Side-chain changes in a minibinder designed against a DUF1870 family protein

The target is a DUF1870 family protein from Mobiluncus mulieris.

Target sequence: MTPLEFQAIRQIIGYSVKELADYLGANPSSITRWSSEETPIPTRIETATNTLLQKFIAGVAVAAAGRLPVATTAIEYEPLAEKISAQLGFPVPWFTYRALIGAGMLRLVSAAPIF

Starting binder sequence: SVDDRLRAAGIRLGLTATQIIGMLQFYRVRTMPARYFRLHREIRGDRGAERALRAAAEREWERQNRQYDREEAALARALQ

Modelled complex:
């Protein structure tokens, strides 16, 4: 896994540096260093980051099928976050929820390969 | 632009403001690593500048996240 790929995965999932650090059991400064070529990415971190991406991709399929609870604002989402995170098997903050919904909807509206 | 096409398509399909902004958010975020890579290439080899660029890119990421929230609210009002 390259530093660019590592950073891209975090941004696609919609995690802050802190949220990814918490998920991986790492310091936030380590997220920054792995993203920038300053230090090699440990194998356990690659594996965990790839697992997180696969969970996100599976969550996109759930969103595309219309099987996620509906929230229309960040305030409305707040009480649903724990339930949705449990349903999908990883922490889903608001930005990640909106990314899941957005990715799911893009499959419905695109006639061209936007993806 | 792709943003305009996605917004128009979402409105035609009756999608919610959250769904429409989610589409724009995901599309824009998919292109963000390419922008960071171009900026980083210009200053490669200067560790102080690389750290400063990375910090600035992270602040910009957080600013964009707040902008999506504002865009969502504005779109929700427009669709009422």
């Amino acid at each position: 896994m390259t530093p660019l790929e590592f950073q891209a995965i975090r941004q696609i999932i919609g995690y802050s540096v802190k949220e990814l650090a918490d998920y991986l059991g790492a310091n936030p400064s380590s997220i920054t260093r792995w993203s920038s070529e300053e230090t090699p990415i440990p194998t356990r971190i690659e594996t965990a980051t790839n697992t997180l991406l696969q969970k996100f991709i599976a969550g996109v399929a759930v969103a595309a099928a219309g099987r996620l609870p509906v929230a229309t604002t960040a305030i409305e989402y707040e009480p649903l976050a724990e339930k949705i995170s449990a349903q999908l098997g990883f922490p889903v903050p608001w930005f990640t929820y909106r990314a899941l919904i957005g990715a799911g909807m893009l499959r419905l509206v695109s006639a061209a390969p936007i993806f | 632009s792709v943003d305009d096409r996605l917004r128009a398509a979402g409105i035609r399909l009756g999608l919610t403001a959250t769904q429409i902004i989610g589409m724009l958010q995901f599309y824009r975020v998919r292109t963000m690593p390419a922008r960071y890579f171009r900026l980083h290439r210009e200053i490669r080899g200067d560790r102080g500048a690389e750290r400063a660029l990375r910090a600035a890119a992270e602040r910009e990421w957080e600013r964009q996240n707040r902008q999506y929230d504002r865009e969502e609210a504005a779109l929700a009002r427009a669709l009422q």

Every structure described here is computed, and every outcome is inferred from those structures rather than measured.

1. In the starting binder, which is the initial baseline, Ala8 changes to Glu and Met23 to Phe. Ala8, in helix 1, has no steady target contact, while Met23, in helix 2, rests against target Gly102, Met105 and Leu106. Predicted affinity falls sharply. No reliable complex emerges; a rigid ring may fit this patch less well than flexible methionine, although either change could be responsible.

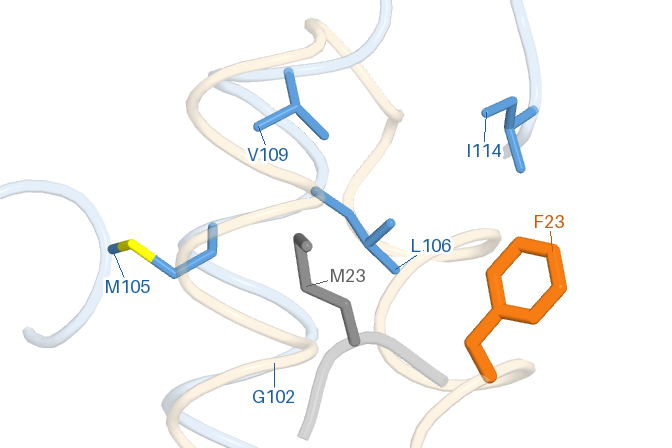
Met23 to Phe, overlaid on the baseline pose near target Gly102, Met105 and Leu106, with the old side chain gray, the new one orange and target residues blue. The close-ups each come from a single predicted structure, whose polar contacts are dashed; only those that persist from model to model count as bonds in the text.

2. Binder Glu42, a helix 2 residue without a lasting target contact, changes to Ala. This is predicted to be very damaging. The binder's position becomes uncertain, which the interface contacts do not explain.

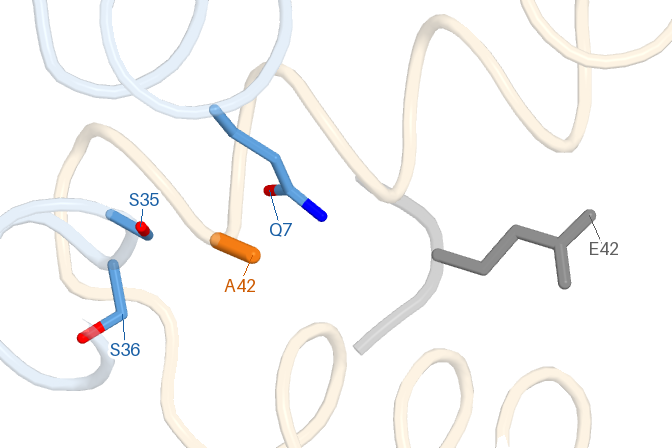
Glu42 to Ala, overlaid on the baseline pose with target Gln7, Ser35 and Ser36.

3. Helix 2 changes Thr18 to Trp, Ile21 to Trp, Gln25 to Ile and Tyr36 to Asn. Thr18, Ile21 and Gln25 all touch target Arg98, and Tyr36 meets target Gln7. Thr18 also hydrogen-bonds to the target Thr72 backbone, and Gln25 to target Arg98 and the Phe95 backbone. Predicted binding is greatly reduced, leaving no dependable pose. Two indoles may crowd Arg98, and isoleucine cannot reproduce glutamine's side-chain hydrogen bonds.

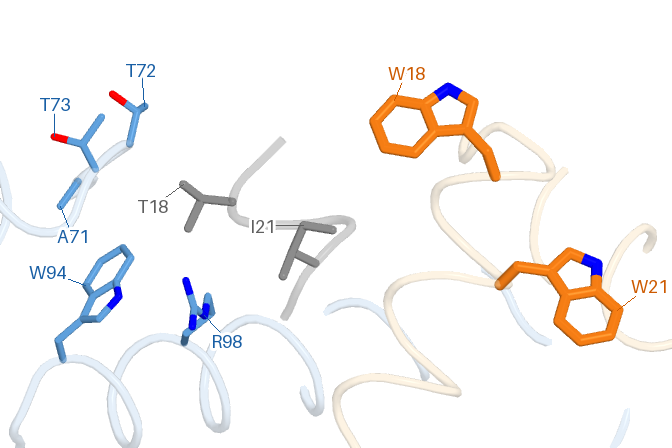
Thr18 to Trp and Ile21 to Trp, overlaid on the baseline pose near target Thr72, Trp94 and Arg98.

4. Binder Leu15, a loop residue lying against target Met105, changes to Ile. The change is expected to hurt severely, and the binder cannot be placed with confidence. Since size and hydrophobicity are preserved, branching nearer the backbone may disturb the loop or its packing.

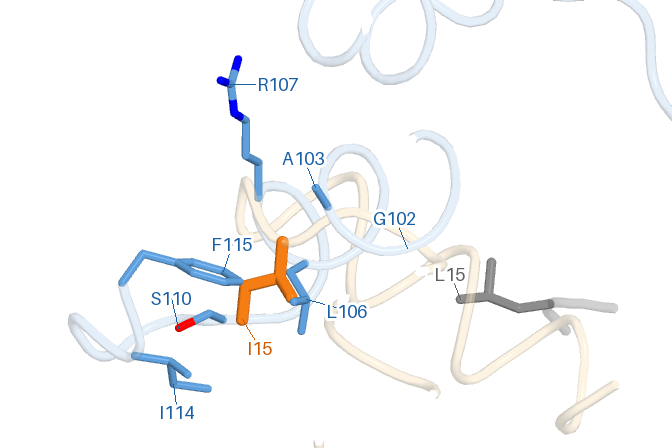
Leu15 to Ile, overlaid on the baseline pose with target Gly102, Leu106 and Phe115.

5. In helix 3, Glu58 changes to Leu and Glu72 to Asp. The glutamates form salt bridges with target Arg10 and Arg98, respectively. Predicted affinity falls steeply, with no well-defined complex. Removing one charge and shortening the other's reach may weaken both pairings.

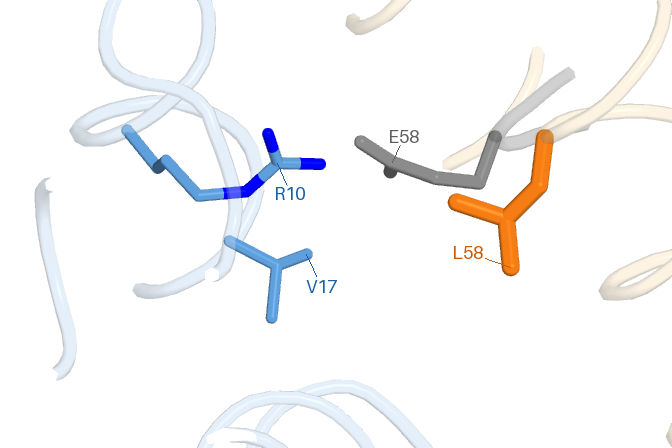
Glu58 to Leu, overlaid on the baseline pose near target Arg10 and Val17.

6. Binder Leu13, which contacts target Val109 from helix 1, changes to Thr. Predicted binding is much reduced, and the arrangement of the chains is uncertain. Smaller, polar threonine probably covers the hydrophobic valine poorly, and it also suits a helix less well.

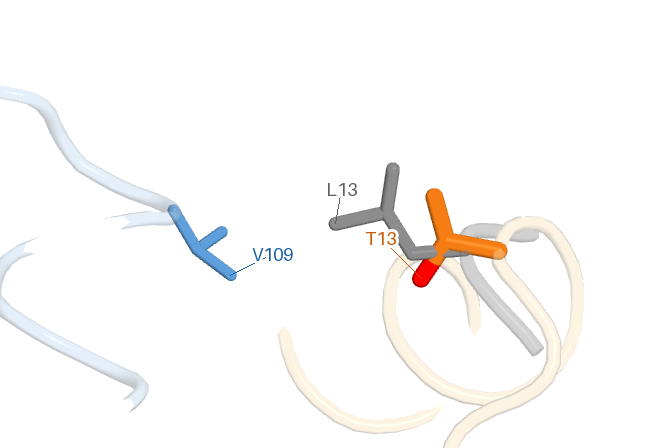
Leu13 to Thr beside target Val109.

7. This step changes Leu6 to Ile, Val29 to Asn, Arg30 to Leu and Asn65 to Met. Leu6 touches target Leu106, Val29 meets target Gln11 and Ile12, Arg30 hydrogen-bonds to the target Ile114 backbone, and Asn65 lies on target Phe95. Predicted binding is improved, and all four changes enter the baseline. Asn29 hydrogen-bonds to the Gln11 backbone, Leu30 only grazes Ile12, Met65 stays on Phe95, and Ile6 has no steady partner. Binder Thr18 loses contact with target Arg98. The new hydrogen bond may outweigh the losses, but this step cannot separate the changes.

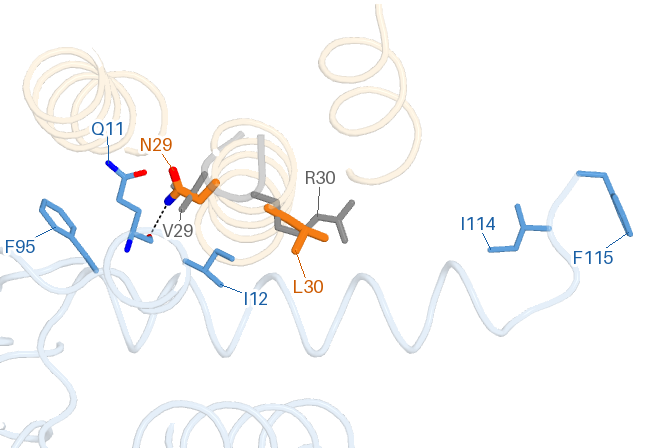
Val29 to Asn and Arg30 to Leu with target Gln11, Ile12 and Ile114.

8. The binder changes Gln25 to Arg, Ala57 to Gln, Met65 to Phe and Glu72 to Thr. Gln25 hydrogen-bonds to target Arg98 and the Phe95 backbone, Ala57 brushes target Gln7 and Gln11, and Met65 contacts Phe95. Glu72 touches target Trp94 and pairs with Arg98. The combination is predicted to be highly damaging and yields no trustworthy pose. Adding a positive charge while removing a negative one near Arg98 plausibly creates repulsion.

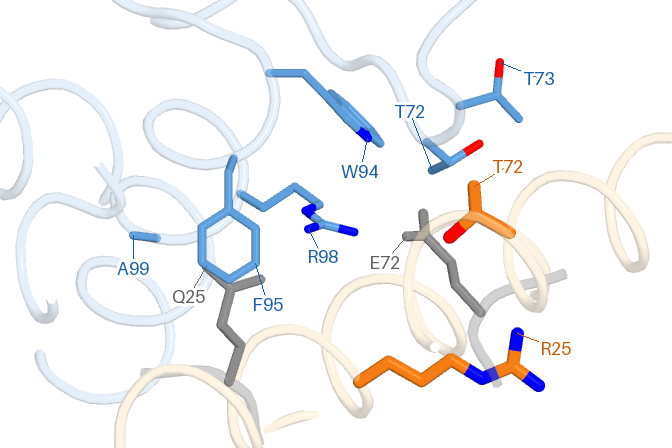
Glu72 to Thr and Gln25 to Arg with target Trp94, Phe95 and Arg98.

9. Binder Asn29, which touches target Gln11 and hydrogen-bonds to its backbone, changes back to Val. Predicted affinity falls by a wide margin. Valine fits against target Gln11 and Ile12, but its side chain cannot make the hydrogen bond. This isolated change suggests that the polar link is worth more here than hydrophobic contact.

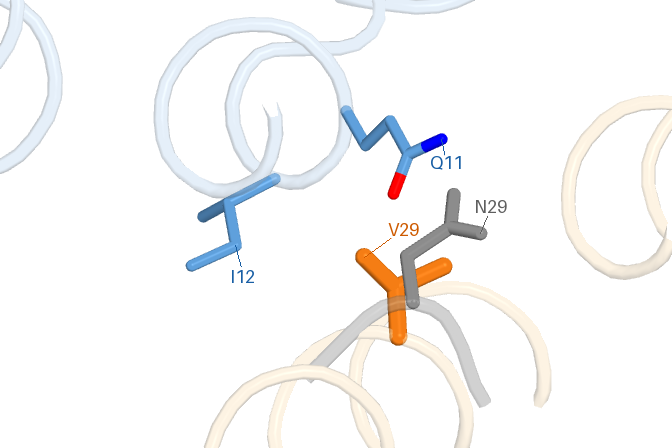
Asn29 to Val beside target Gln11 and Ile12.

10. The changes are Phe26 to Leu, Arg47 to Thr, Arg51 to His and Arg54 to His. Phe26 nestles among target Ile12, Phe56, Ala103 and Leu106. Arg47 skims target Glu37 and Glu38, Arg51 forms a salt bridge with Glu38, and Arg54 contacts target Ser35 and Ser36, hydrogen-bonding to the Ser35 backbone. Together the changes are expected to hurt greatly. Docking is uncertain, perhaps because leucine underfills the hydrophobic site while the acidic patch loses its positive partners.

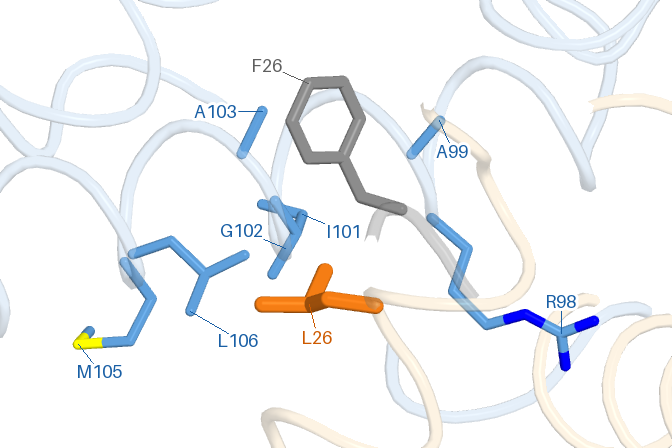
Phe26 to Leu, overlaid on the baseline pose near target Gly102, Ala103 and Leu106.

11. Binder Asp69 changes to Trp. From helix 3, the aspartate hydrogen-bonds to target Trp94 and forms a salt bridge with target Arg98. Predicted binding is strongly reduced, and no convincing complex remains. A bulky, neutral indole probably cannot replace a compact carboxylate serving both partners.

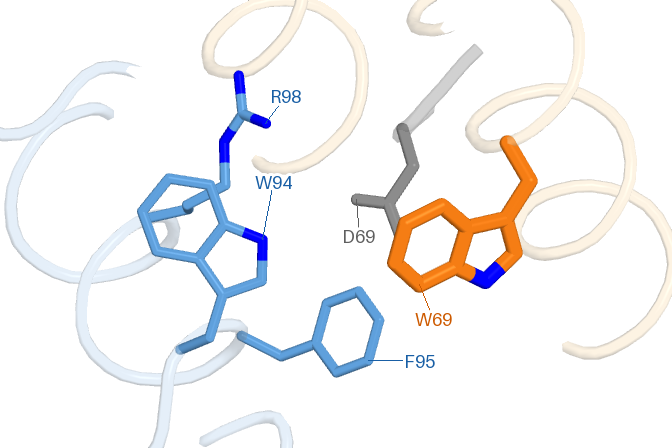
Asp69 to Trp with target Trp94, Phe95 and Arg98.

12. Binder Phe37, lying against target Leu4 and Glu5 from helix 2, changes to Ile. This is expected to hurt. Isoleucine keeps the Leu4 contact but loses Glu5, suggesting that the broader ring covers this stretch of target helix better.

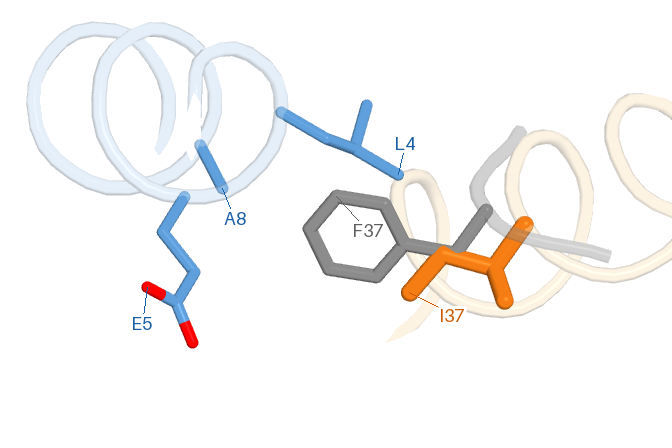
Phe37 to Ile with target Leu4, Glu5 and Ala8.

13. Helix 3 changes Glu58 to Asp and Trp61 to Tyr. Glu58 pairs with target Arg10, while Trp61 spans target Gln11, Gly14, Tyr15 and Ser16 and hydrogen-bonds to the Gln11 backbone. Predicted affinity falls. Asp58 retains the salt bridge and binder Leu30 gains contact with target Ile12, but Tyr61 touches only Gln11, without the hydrogen bond. Losing the indole's contacts is a plausible cause, though the shorter acid may contribute.

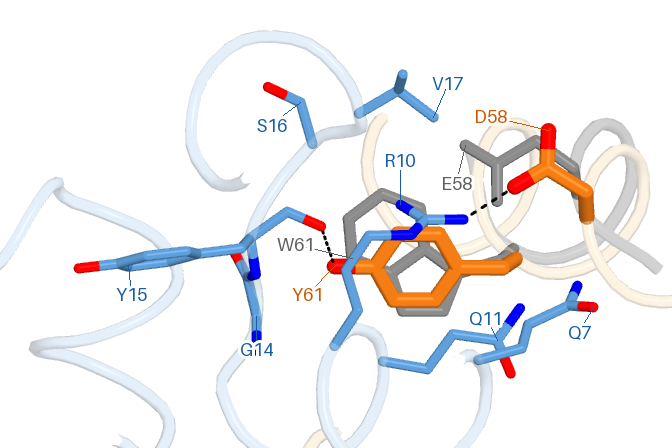
Trp61 to Tyr and Glu58 to Asp with target Arg10, Gln11 and Gly14.

14. Helix 2 changes Gln19 to Phe, Gln25 to Met, Phe26 to Met and Asn29 to His. Gln19 touches target Ile101, and Phe26 occupies the site around target Phe56 and Ala103. Gln25 hydrogen-bonds to target Arg98 and the Phe95 backbone, and Asn29 to the target Gln11 backbone. The set is predicted to be severely damaging. With no reliable pose the cause is unclear, but two hydrogen-bonding amides and a well-packed ring are lost together.

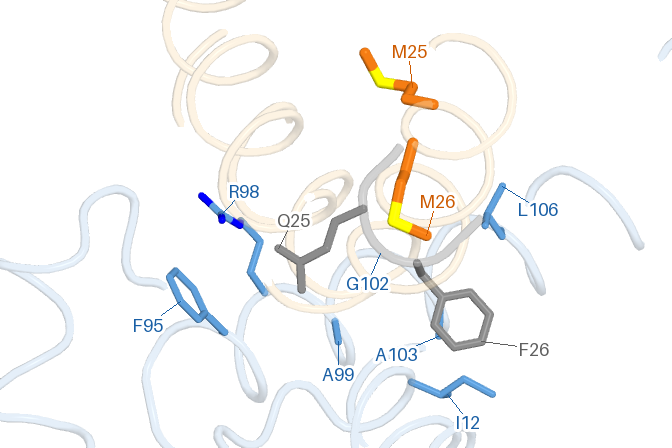
Phe26 to Met and Gln25 to Met, overlaid on the baseline pose near target Phe95, Arg98 and Ala103.

15. Binder Glu58 changes to Met and Asp69 to Glu. Glu58 pairs with target Arg10, while Asp69 pairs with target Arg98 and hydrogen-bonds to target Trp94. Predicted binding is reduced. Met58 trades its salt bridge for contact with target Gln7 and Thr32; Glu69 keeps Arg98 and touches target Phe95 but loses the Trp94 bond. Target Glu38 loses its bridge to binder Arg51 and lies near binder Glu50. These polar penalties may outweigh new packing by binder Ile6 and Thr18.

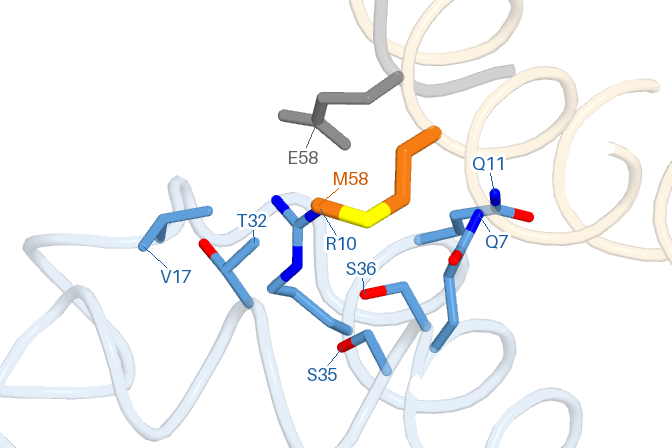
Glu58 to Met with target Gln7, Arg10 and Thr32.

16. Binder Pro33, within helix 2 and against target Ala8, changes to Ile. Predicted affinity rises substantially, and Ile33 joins the baseline. It reaches both Ala8 and target Ile12. Binder Leu30 also settles against Ile12 and binder Arg54 against target Pro3, although binder Arg51 loses its salt bridge and Asn29 its packing against target Gln11. Isoleucine likely adds hydrophobic coverage while restoring the helical backbone hydrogen bond that proline cannot donate.

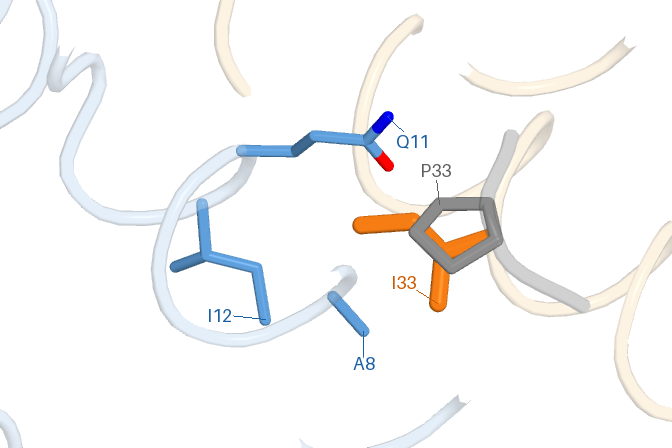
Pro33 to Ile with target Ala8, Gln11 and Ile12.

17. Binder Ile6, in only glancing contact with target Leu106, changes back to Leu. Predicted binding is essentially unchanged, and the baseline keeps Ile6. Leucine meets target Leu106 and Phe115, and binder Met23 gains target Val109, so extra packing here apparently brings little net benefit.

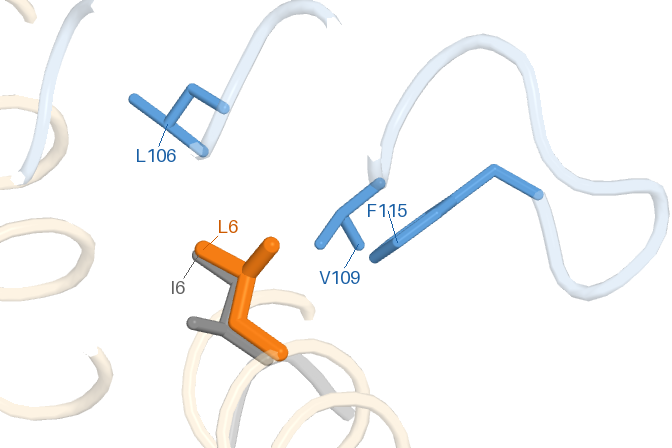
Ile6 to Leu with target Leu106, Val109 and Phe115.

18. Binder Ala9 changes to Glu and Met65 back to Asn. The old residues contact target Phe115 and Phe95, respectively. The pair is expected to help, and both enter the baseline. Glu9 has no steady target partner, while Asn65 stays on Phe95, now joined by packing from binder Gln25 and Tyr68. Binder Asp69 loses its hydrogen bond to target Trp94. A closer fit around Phe95 may explain the gain, but neither change can be credited alone.

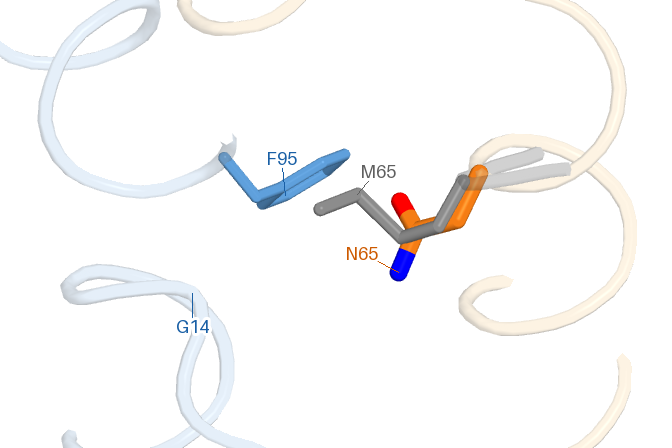
Met65 to Asn with target Gly14 and Phe95.

19. The binder changes Asn29 to Glu, Ile33 to Met, Glu58 to Gln and Trp61 to Pro. Asn29 and Trp61 hydrogen-bond to the target Gln11 backbone, and Trp61 also covers target Gly14. Ile33 contacts target Ile12, and Glu58 links to target Arg10 and Gln11. Predicted affinity falls sharply. Glu29 makes only faint contacts, Met33 shifts to target Leu4, Ala8 and Gln11, Gln58 meets target Gln7, and Pro61 lies on target Gly14, Tyr15, Ser16 and Phe95. The lost Gln11 hydrogen bonds and Arg10 salt bridge probably matter, and proline may distort helix 3.

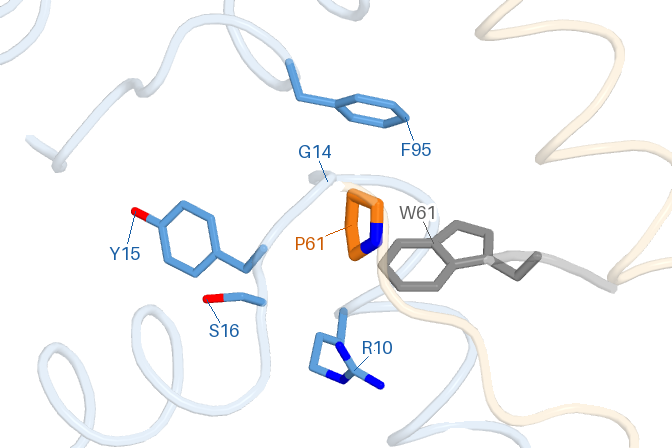
Trp61 to Pro, with the baseline binder overlaid on the new pose near target Gly14, Tyr15, Ser16 and Phe95.

The best design overall is the baseline from step 18, whose predicted binding is greatly improved over the start, with a confidently modelled interface. It carries Leu6 to Ile, Ala9 to Glu, Val29 to Asn, Arg30 to Leu and Pro33 to Ile.

Final binder sequence: SVDDRIRAEGIRLGLTATQIIGMLQFYRNLTMIARYFRLHREIRGDRGAERALRAAAEREWERQNRQYDREEAALARALQ

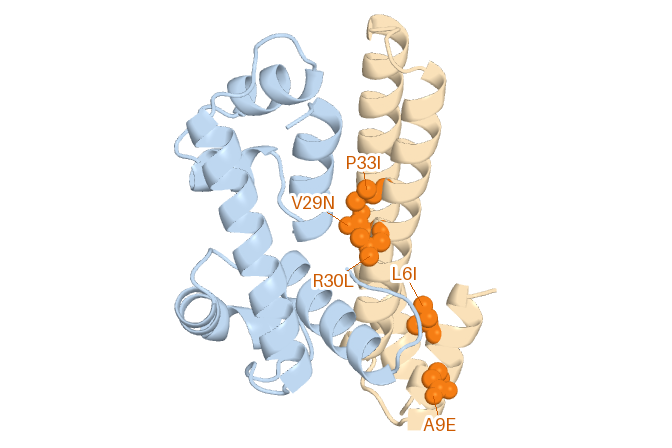
The whole final complex, with the target pale blue, the binder pale orange and side chains that differ from the start as orange spheres.

The predictions favor a binder that combines fitted hydrophobic side chains with hydrogen bonds to the target backbone. Single changes give the clearest evidence: Asn29 supplies an amide for the target Gln11 backbone, Ile33 a nonpolar side chain for target Ile12, and Phe37 a broad ring for target Leu4 and Glu5. Leucine is favored at binder positions 13 and 15, against target Val109 and Met105, as is acidic Asp69 beside target Arg98.

Combined changes give less direct support for keeping binder Met23 and Phe26 on the hydrophobic surface around target Leu106, and Trp61 across target Gln11 and Gly14. The same holds for the binder's hydrogen-bonding Thr18 and Gln25, and for its Glu58 and Glu72 opposite target Arg10 and Arg98. Binder position 6 accepts either Leu or Ile.

The predictions disfavor proline within the contacting helices, bulky or positive replacements near target Arg98, and trading hydrogen bonds or salt bridges for packing alone. They also favor retaining binder Glu42, showing that a residue without a steady target contact is not necessarily free to change.